The starting design is a nanobody directed at a flatworm (Platyhelminthes) NADP-dependent oxidoreductase domain-containing protein, possibly a single domain of it. All structures and binding effects here are computational predictions, with no experimental measurements behind them.

Target: MMQTSLKLLSGESIPMLGLGTWTAPPGTMKTVIFSALKAGYRHIDAAFLYGNEKDIGEALEESMKKLNIQREDIFITTKCWCTHLRPEYVRKCCQMSLSDLRLPYVDLYLIHWPVAFQHSDVSFPRASNGHDFLLDDVPLLDTWKAMENLVDDGMVRAIGLSNFNRRQIDTIMNGARIKPVNLQIEINANFPNTKLVEYAQASGLTVTAYAPLGSPSAAVWKDVIQGFWPVYLFTVIKPIFSLLPGFVKSRNATTKRRLRSCFAIYCNEI

Starting nanobody: QVQLQESGGGLVQPGGSLRLSCAASGTEIIMSSMGWYRQAPGKERELVASISTLGDTKYAESVEGRFTISRDNVKNTLYLQMNSLKPEDTAMYYCRDENLLSWGQGTQVTVSS

Modelled complex:
């Protein structure tokens, strides 16, 4: 079950095991990317916010040449940050990511958070009092329409959501011309997020879990990663309906119990 | 670089209330799940409450209904409202950034008659 892919609504396949890049120590990206690709990873999860996409791009270019891996063989996710959710800035954020990553396109582009900040070169812009965030009032559908234009232009293959709640997912789903294909959210032992996972999967979205977890796969990176860095395991959760077909008809306690069981089995196999 | 500073502890009588604060610097807690832990003398550190990046909460059974975890992402501060305090709540209380795996220095809570 390791190295398996799932089919997205858009027709592409997403590798279920991905390498997260948040908080990667400076100077480690070439080693980490090369080792991951050599070990068979084919999914890299990045974001404009992380400030390291230039390093990822250099590492990818070098590693793909050395390993004879084609662009089509690797699935790249990146994300549009809160300071660029106003429609006229969405394309700019994507262009900056593509330039830094040295890629002609990304496979999946996410709205990183459903919260808009005023446009800024500073990722967390605050008022002059040093306290209040400079928020922006941007309807989520306006951002989504700009995301759809990126698909039309071939800059991204598919688009999705990160850190959205049920109501926010509904807002997008009800107004979208191009449906979101993926929801990325935090899932761990303290927060299995069972109801949201079930809801997203029932709506046709794949769900990518993120958390700083120790696992057999994480142990492989211990010798490569210097210093104190939480290893992020990004995993696409198996569709609960394919594992528990009889429970699609009920959302209550039975569905929650089945999802928790699938999550526990999945964590043990990793 | 990342620093978590707890405050608000002290001596309180049984049945009383305290509000703990954890001010973060060097990181933005909006990106992280956060937790409160406690360690009583001679005991191991235990989870008291967690709050996810999406705002979902989880509590230890011993404090559920009495304690409330909350976060203010704008002020970059995590809170623990502790009501109906009991002597067994006496402990050093620690804030943790669950994504960066960072700890605060702790603040003492003592509940005695």
């Amino acid at each position: 079950m390791m190295q398996t892919s799932l089919k997205l609504l858009s027709g592409e396949s997403i590798p279920m095991l991905g390498l997260g890049t948040w908080t990667a120590p400076p100077g480690t990206m070439k080693t980490v990317i090369f080792s991951a690709l050599k070990a068979g990873y084919r999914h890299i999860d990045a974001a404009f916010l992380y400030g390291n996409e230039k390093d990822i791009g250099e590492a990818l270019e070098e590693s793909m040449k050395k390993l004879n891996i084609q662009r089509e063989d690797i699935f790249i996710t990146t994300k549009c940050w809160c300071t660029h959710l106003r429609p006229e800035y969405v394309r700019k954020c994507c262009q900056m990511s593509l330039s830094d990553l040295r890629l002609p396109y990304v496979d999946l582009y996410l709205i990183h958070w459903p919260v808009a900040f005023q446009h800024s070169d500073v990722s967390f812009p605050r008022a002059s009092n040093g306290h209040d965030f400079l928020l922006d009032d941007v309807p989520l559908l306006d951002t989504w329409k700009a995301m759809e234009n990126l698909v039309d232009d071939g800059m991204v293959r598919a688009i999705g959501l990160s850190n959205f709640n049920r109501r926010q997912i509904d807002t997008i789903m009800n107004g979208a011309r191009i449906k979101p294909v993926n929801l990325q959210i935090e899932i761990n032992a303290n927060f299995p997020n069972t109801k949201l996972v079930e809801y997203a999967q029932a709506s046709g979205l794949t769900v990518t879990a993120y958390a700083p977890l120790g696992s057999p796969s994480a142990a492989v990176w211990k010798d490569v990663i210097q210093g104190f860095w939480p290893v992020y395991l990004f995993t696409v959760i198996k569709p609960i309906f394919s594992l528990l077909p009889g429970f699609v008809k009920s959302r209550n306690a039975t569905t929650k119990r089945r999802l928790r069981s699938c999550f526990a089995i999945y964590c043990n196999e990793i | 670089q990342v620093q978590l500073q707890e405050s608000g502890g002290g001596l309180v009588q049984p049945g009383g209330s305290l509000r703990l604060s954890c001010a973060a610097s060097g990181t933005e807690i909006i990106m992280s799940s956060m937790g409160w832990y406690r360690q009583a003398p001679g005991k191991e550190r235990e989870l008291v409450a967690s709050i996810s990046t999406l705002g979902d909460t989880k509590y230890a059974e011993s404090v559920e209904g009495r304690f409330t975890i909350s976060r203010d992402n704008v002020k970059n501060t995590l809170y623990l409202q502790m009501n109906s305090l009991k002597p067994e709540d006496t402990a050093m209380y620690y804030c943790r950034d669950e994504n960066l795996l960072s700890w605060g220095q702790g603040t003492q809570v003592t509940v005695s008659s």

Numbering runs sequentially along each chain, without an antibody scheme. The nanobody's CDR1 lies against the target's W22, L49, W81 and F124 and forms a salt bridge with R126. CDR2 covers target F191, and both loops hydrogen-bond to E186. CDR3 meets target W22, T23, F228, P230 and Y232, while framework residue V74 reaches R126 and F133.

Step 1 mutates M to I at position 31 in CDR1, and computed binding goes up. Isoleucine keeps target W22 and F124 but trades L49 and W81 for W113. The shorter, branched side chain probably fits this aromatic patch better, even though binder T53 loses its backbone hydrogen bond to target E186. I31 is carried forward.

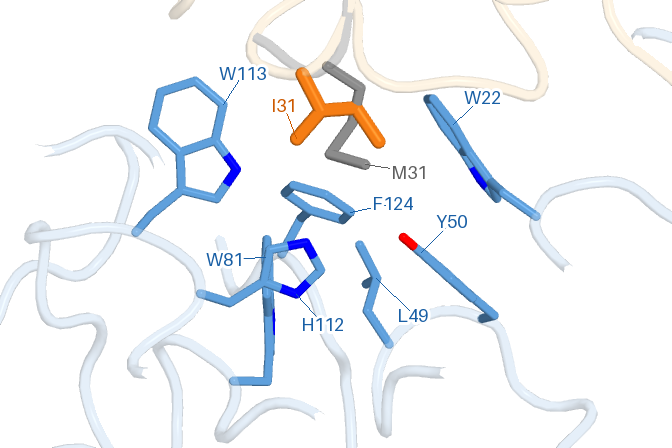
M to I at position 31, with the old side chain gray, the new one orange, and target residues including W22, W113 and F124 blue. Only one of the repeated predictions is pictured each time, with dashes for its possible hydrogen bonds; the text counts only contacts that most of the models share.

Step 2 combines E to D at position 28, K to D at 58, N to I at 99 and L to G at 101. It ranks far worse than the best design so far, with no reliable pose. The original residues engage target R126, N190, Y232 and S215, respectively. With all three CDRs altered, no single mutation can be blamed.

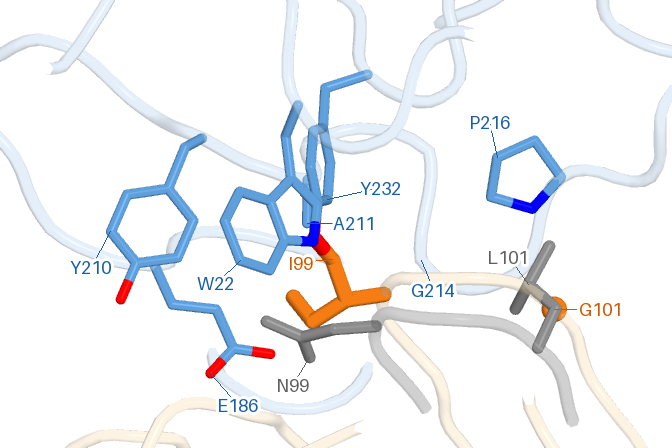
N to I at 99 and L to G at 101, near target W22, P216 and Y232.

Step 3 changes E to K at position 28, and computed binding drops sharply. The glutamate rests against target F124 and forms the salt bridge with R126. Lysine would bring a positive charge up to that arginine, a likely reason the complex can no longer be modelled with confidence.

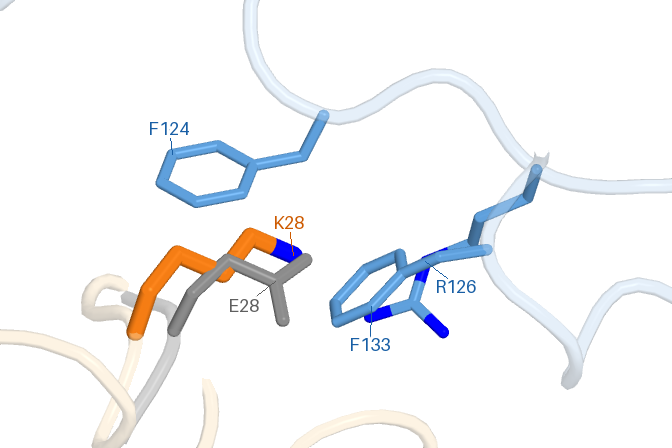
E to K at 28, with target F124, R126 and F133.

Step 4 pairs T to M at position 53 with D to F at 56, both in CDR2, and ranks much worse. The original residues touch target W113 and F191. Larger side chains might crowd the loop, but the pose is too uncertain to tell.

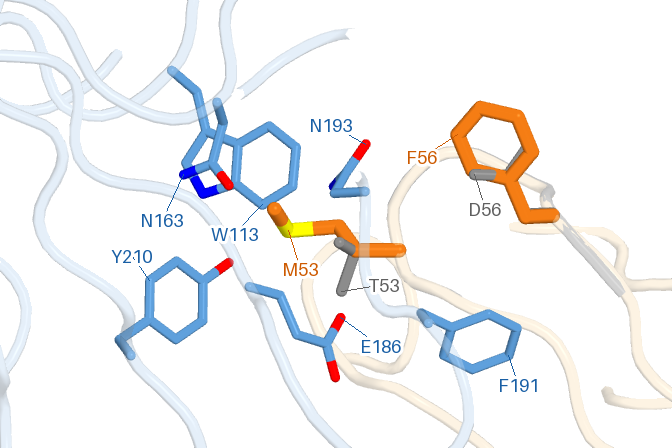
T to M at 53 and D to F at 56, laid onto the earlier design's pose near target W113 and F191.

Step 5, T to S at position 53, ranks better. Serine keeps the hydroxyl and the contact with target W113. Binder I30 gains target F133 and binder L54 gains W113, though binder N99 loses a hydrogen bond to target Y232. Removing a methyl group may let the loops settle closer. S53 stays.

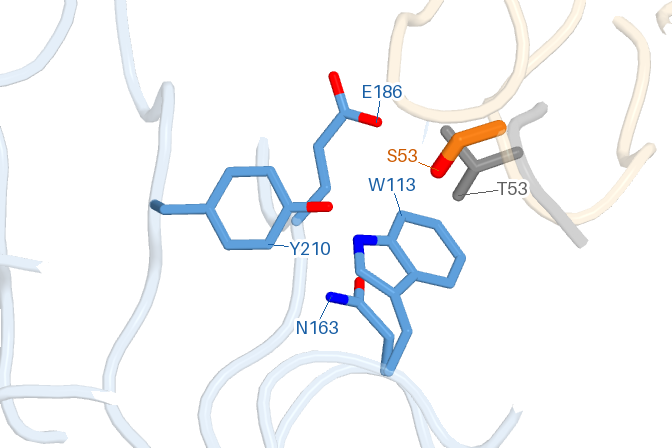
T to S at 53, with target W113, E186 and Y210.

Step 6 tries L to V at position 54, and computed binding is essentially unchanged. Both side chains reach target W113, so a smaller hydrophobic group seems sufficient. The best design so far keeps leucine.

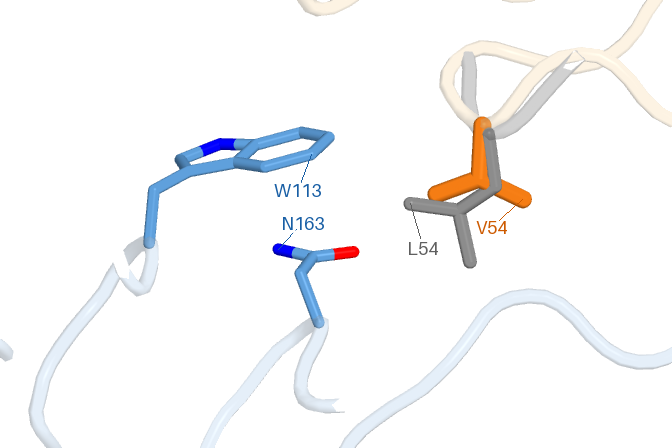
L to V at 54, beside target W113 and N163.

With D to L at position 56 in step 7, computed binding goes down. Leucine would seem a natural partner for target F191, but aspartate already touches that ring and no new contact appears. The contacts do not explain the decline.

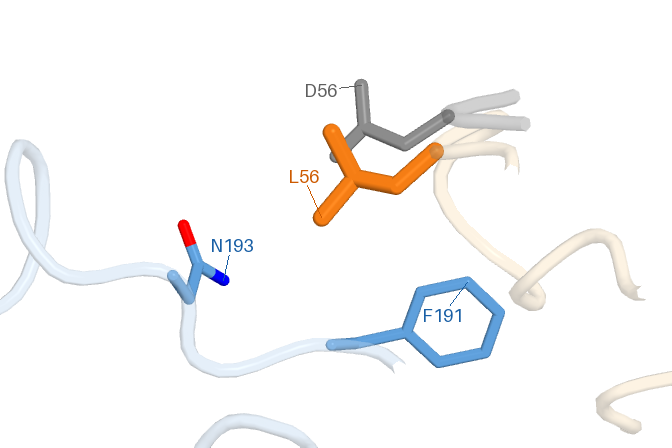
D to L at 56, beside target F191 and N193.

Step 8 makes E to N at position 28 and S to R at 50, and ranks far worse, without a dependable pose. Asparagine lacks the charge for the salt bridge to target R126, and arginine adds bulk where serine meets target F191. Either could be responsible.

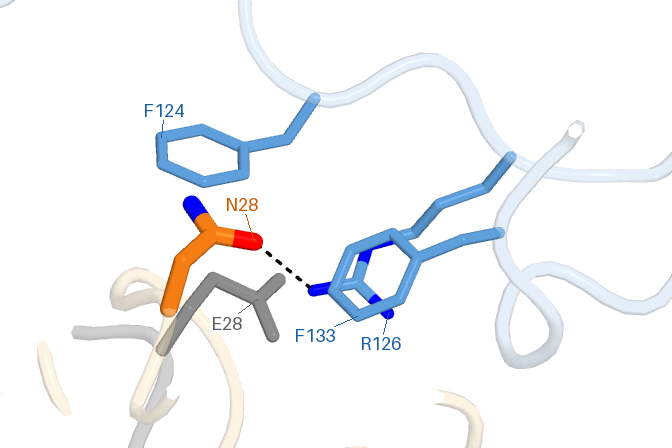
E to N at 28, with target F124, R126 and F133.

Step 9 reverts I to M at position 31, and computed binding falls steeply. Methionine meets target L49 and W81 instead of W22, W113 and F124, and binder I30 and L54 lose F133 and W113. Binder S53 gains a hydrogen bond to target E186 and L54 gains N163, but these apparently cannot replace the aromatic packing. I31 is retained.

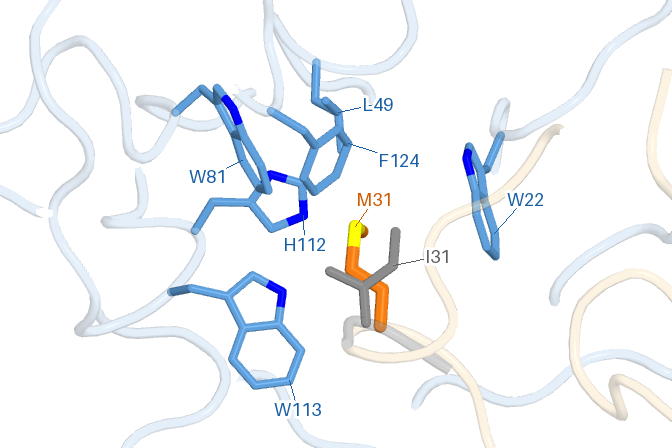
I to M at 31, among target W22, L49, W81, W113 and F124.

Step 10 introduces I to M at position 30 and N to M at 99, and the pair ranks better. M30 moves from target F124 and F133 to F117. Where N99 touched W22, M99 also reaches E186, Y210, A211 and Y232, with a backbone hydrogen bond to Y232. Binder S53 gains hydrogen bonds to target E186 and Y210. A long, flexible side chain at 99 plausibly fills more space, though the two effects cannot be separated. Both mutations are kept.

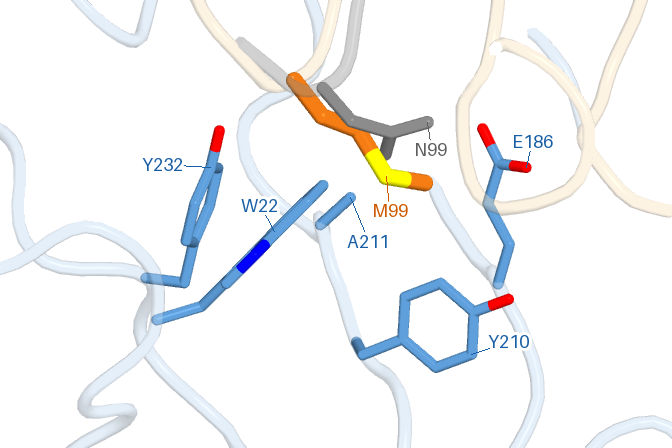
N to M at 99, with target W22, E186, Y210, A211 and Y232.

Step 11 brings S to G at position 33, S to D at 53, L to I at 54 and M to Q at 99. Computed binding goes far down, and no trustworthy pose emerges. Glycine removes a hydroxyl that bonds to target E186, aspartate would place a negative charge beside that glutamate, and glutamine makes a largely aromatic contact more polar. Any of these, or the branching at 54, could contribute.

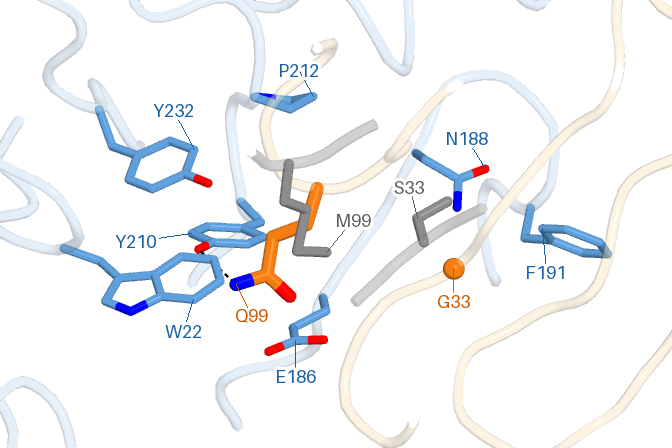
M to Q at 99 and S to G at 33, near target W22, E186 and Y210.

Step 12, I to T at position 51, ranks about level with the best design so far. Either residue only grazes target F191, which probably explains the indifference. Isoleucine remains.

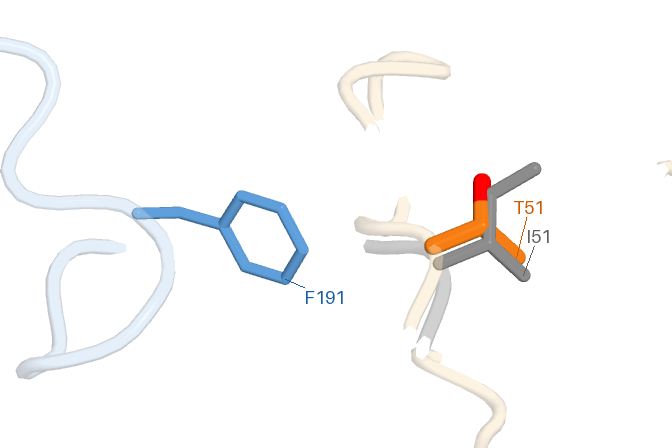
I to T at 51, near target F191.

Step 13 repeats D to L at position 56, and this time computed binding holds steady. Leucine touches target N193 as well as F191, while binder S50 loses F191. The contrast with step 7 suggests that the effect depends on the rest of the design. The mutation is not adopted here.

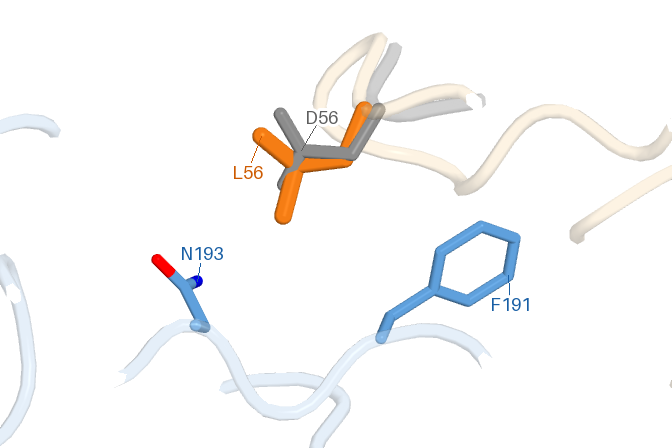
D to L at 56, with target F191 and N193.

Step 14 changes I to E at position 51, S to N at 52, S to M at 53 and L to I at 54, and ranks far worse. E51 and N52 meet target F191 much as before. M53 still touches target W113, E186 and Y210 but loses serine's hydrogen bonds. I54 keeps target N163 while losing W113 and I185, and framework N73 loses its backbone hydrogen bond to target R126. These losses probably add up, though none is isolated.

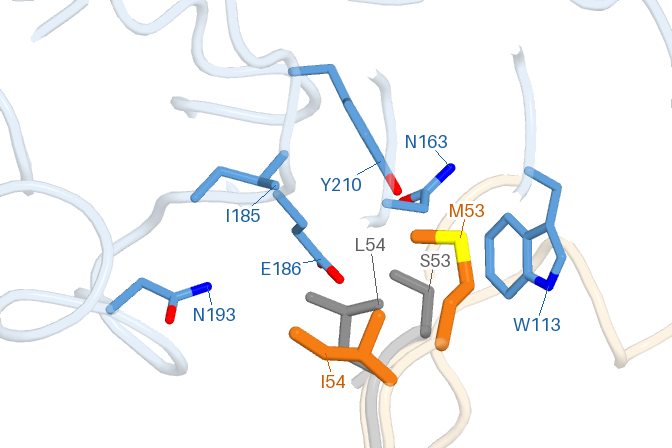
S to M at 53 and L to I at 54, near target W113, N163, E186 and Y210.

Step 15 combines L to Q at position 54, D to L at 56, E to D at 98 and L to G at 101, and computed binding rises. Q54 gives up target I185 but keeps W113 and N163, adding a hydrogen bond to the N163 backbone. L56 again gains N193 as binder S50 loses F191. D98 bonds to target S215 through backbone hydrogen bonds, and G101 leaves P230 to brush S215 and P216. Since L56 alone made no difference in step 13, the gain probably needs at least one of the others. All four are kept.

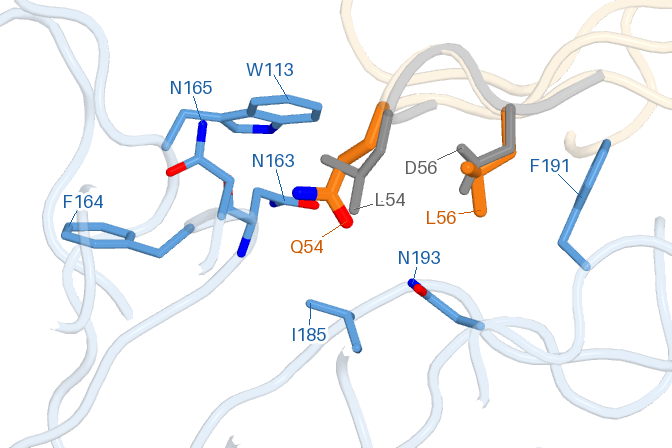
L to Q at 54 and D to L at 56, with target W113, N163, F191 and N193.

The design from step 15 is the overall best. It ranks far better than the start, and its interface is predicted with confidence.

Final nanobody: QVQLQESGGGLVQPGGSLRLSCAASGTEIMISSMGWYRQAPGKERELVASISSQGLTKYAESVEGRFTISRDNVKNTLYLQMNSLKPEDTAMYYCRDDMLGSWGQGTQVTVSS

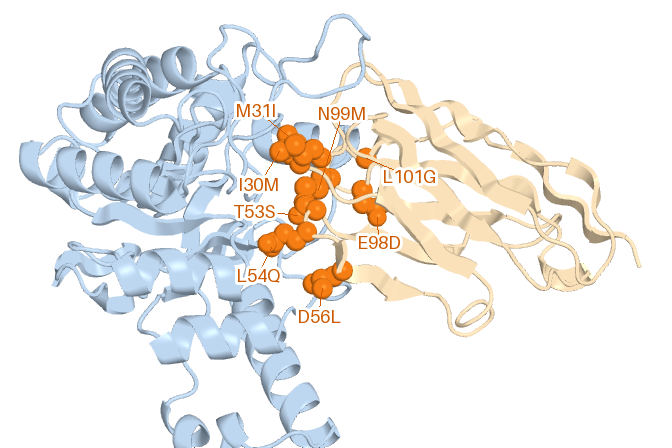
The final complex, target pale blue and binder pale orange, with side chains that differ from the start as orange spheres.

Against this target, the predictions favor hydrophobic packing on the aromatic residues, held in place by polar contacts. The clearest preferences are glutamate at binder position 28, facing target R126, isoleucine at 31, among W22, W81, W113 and F124, and a small serine at 53, bonding to E186 and Y210. Methionines at 30 and 99 are favored as a pair, reaching target W113, V115 and F117, and W22 and Y210, respectively. Q54, L56, D98 and G101 are supported only as a group.

The best design also retains binder S33 at target E186, S52 at F191, K58 at N190, N73 and V74 at R126, and L100 at W22 and T23. Position 51 tolerates threonine, and 54 tolerates valine. The predictions argue against a positive charge at 28 and methionine at 31. Less certainly, because they appear only in combinations, they also disfavor other replacements of E28 and bulky or acidic side chains at 53.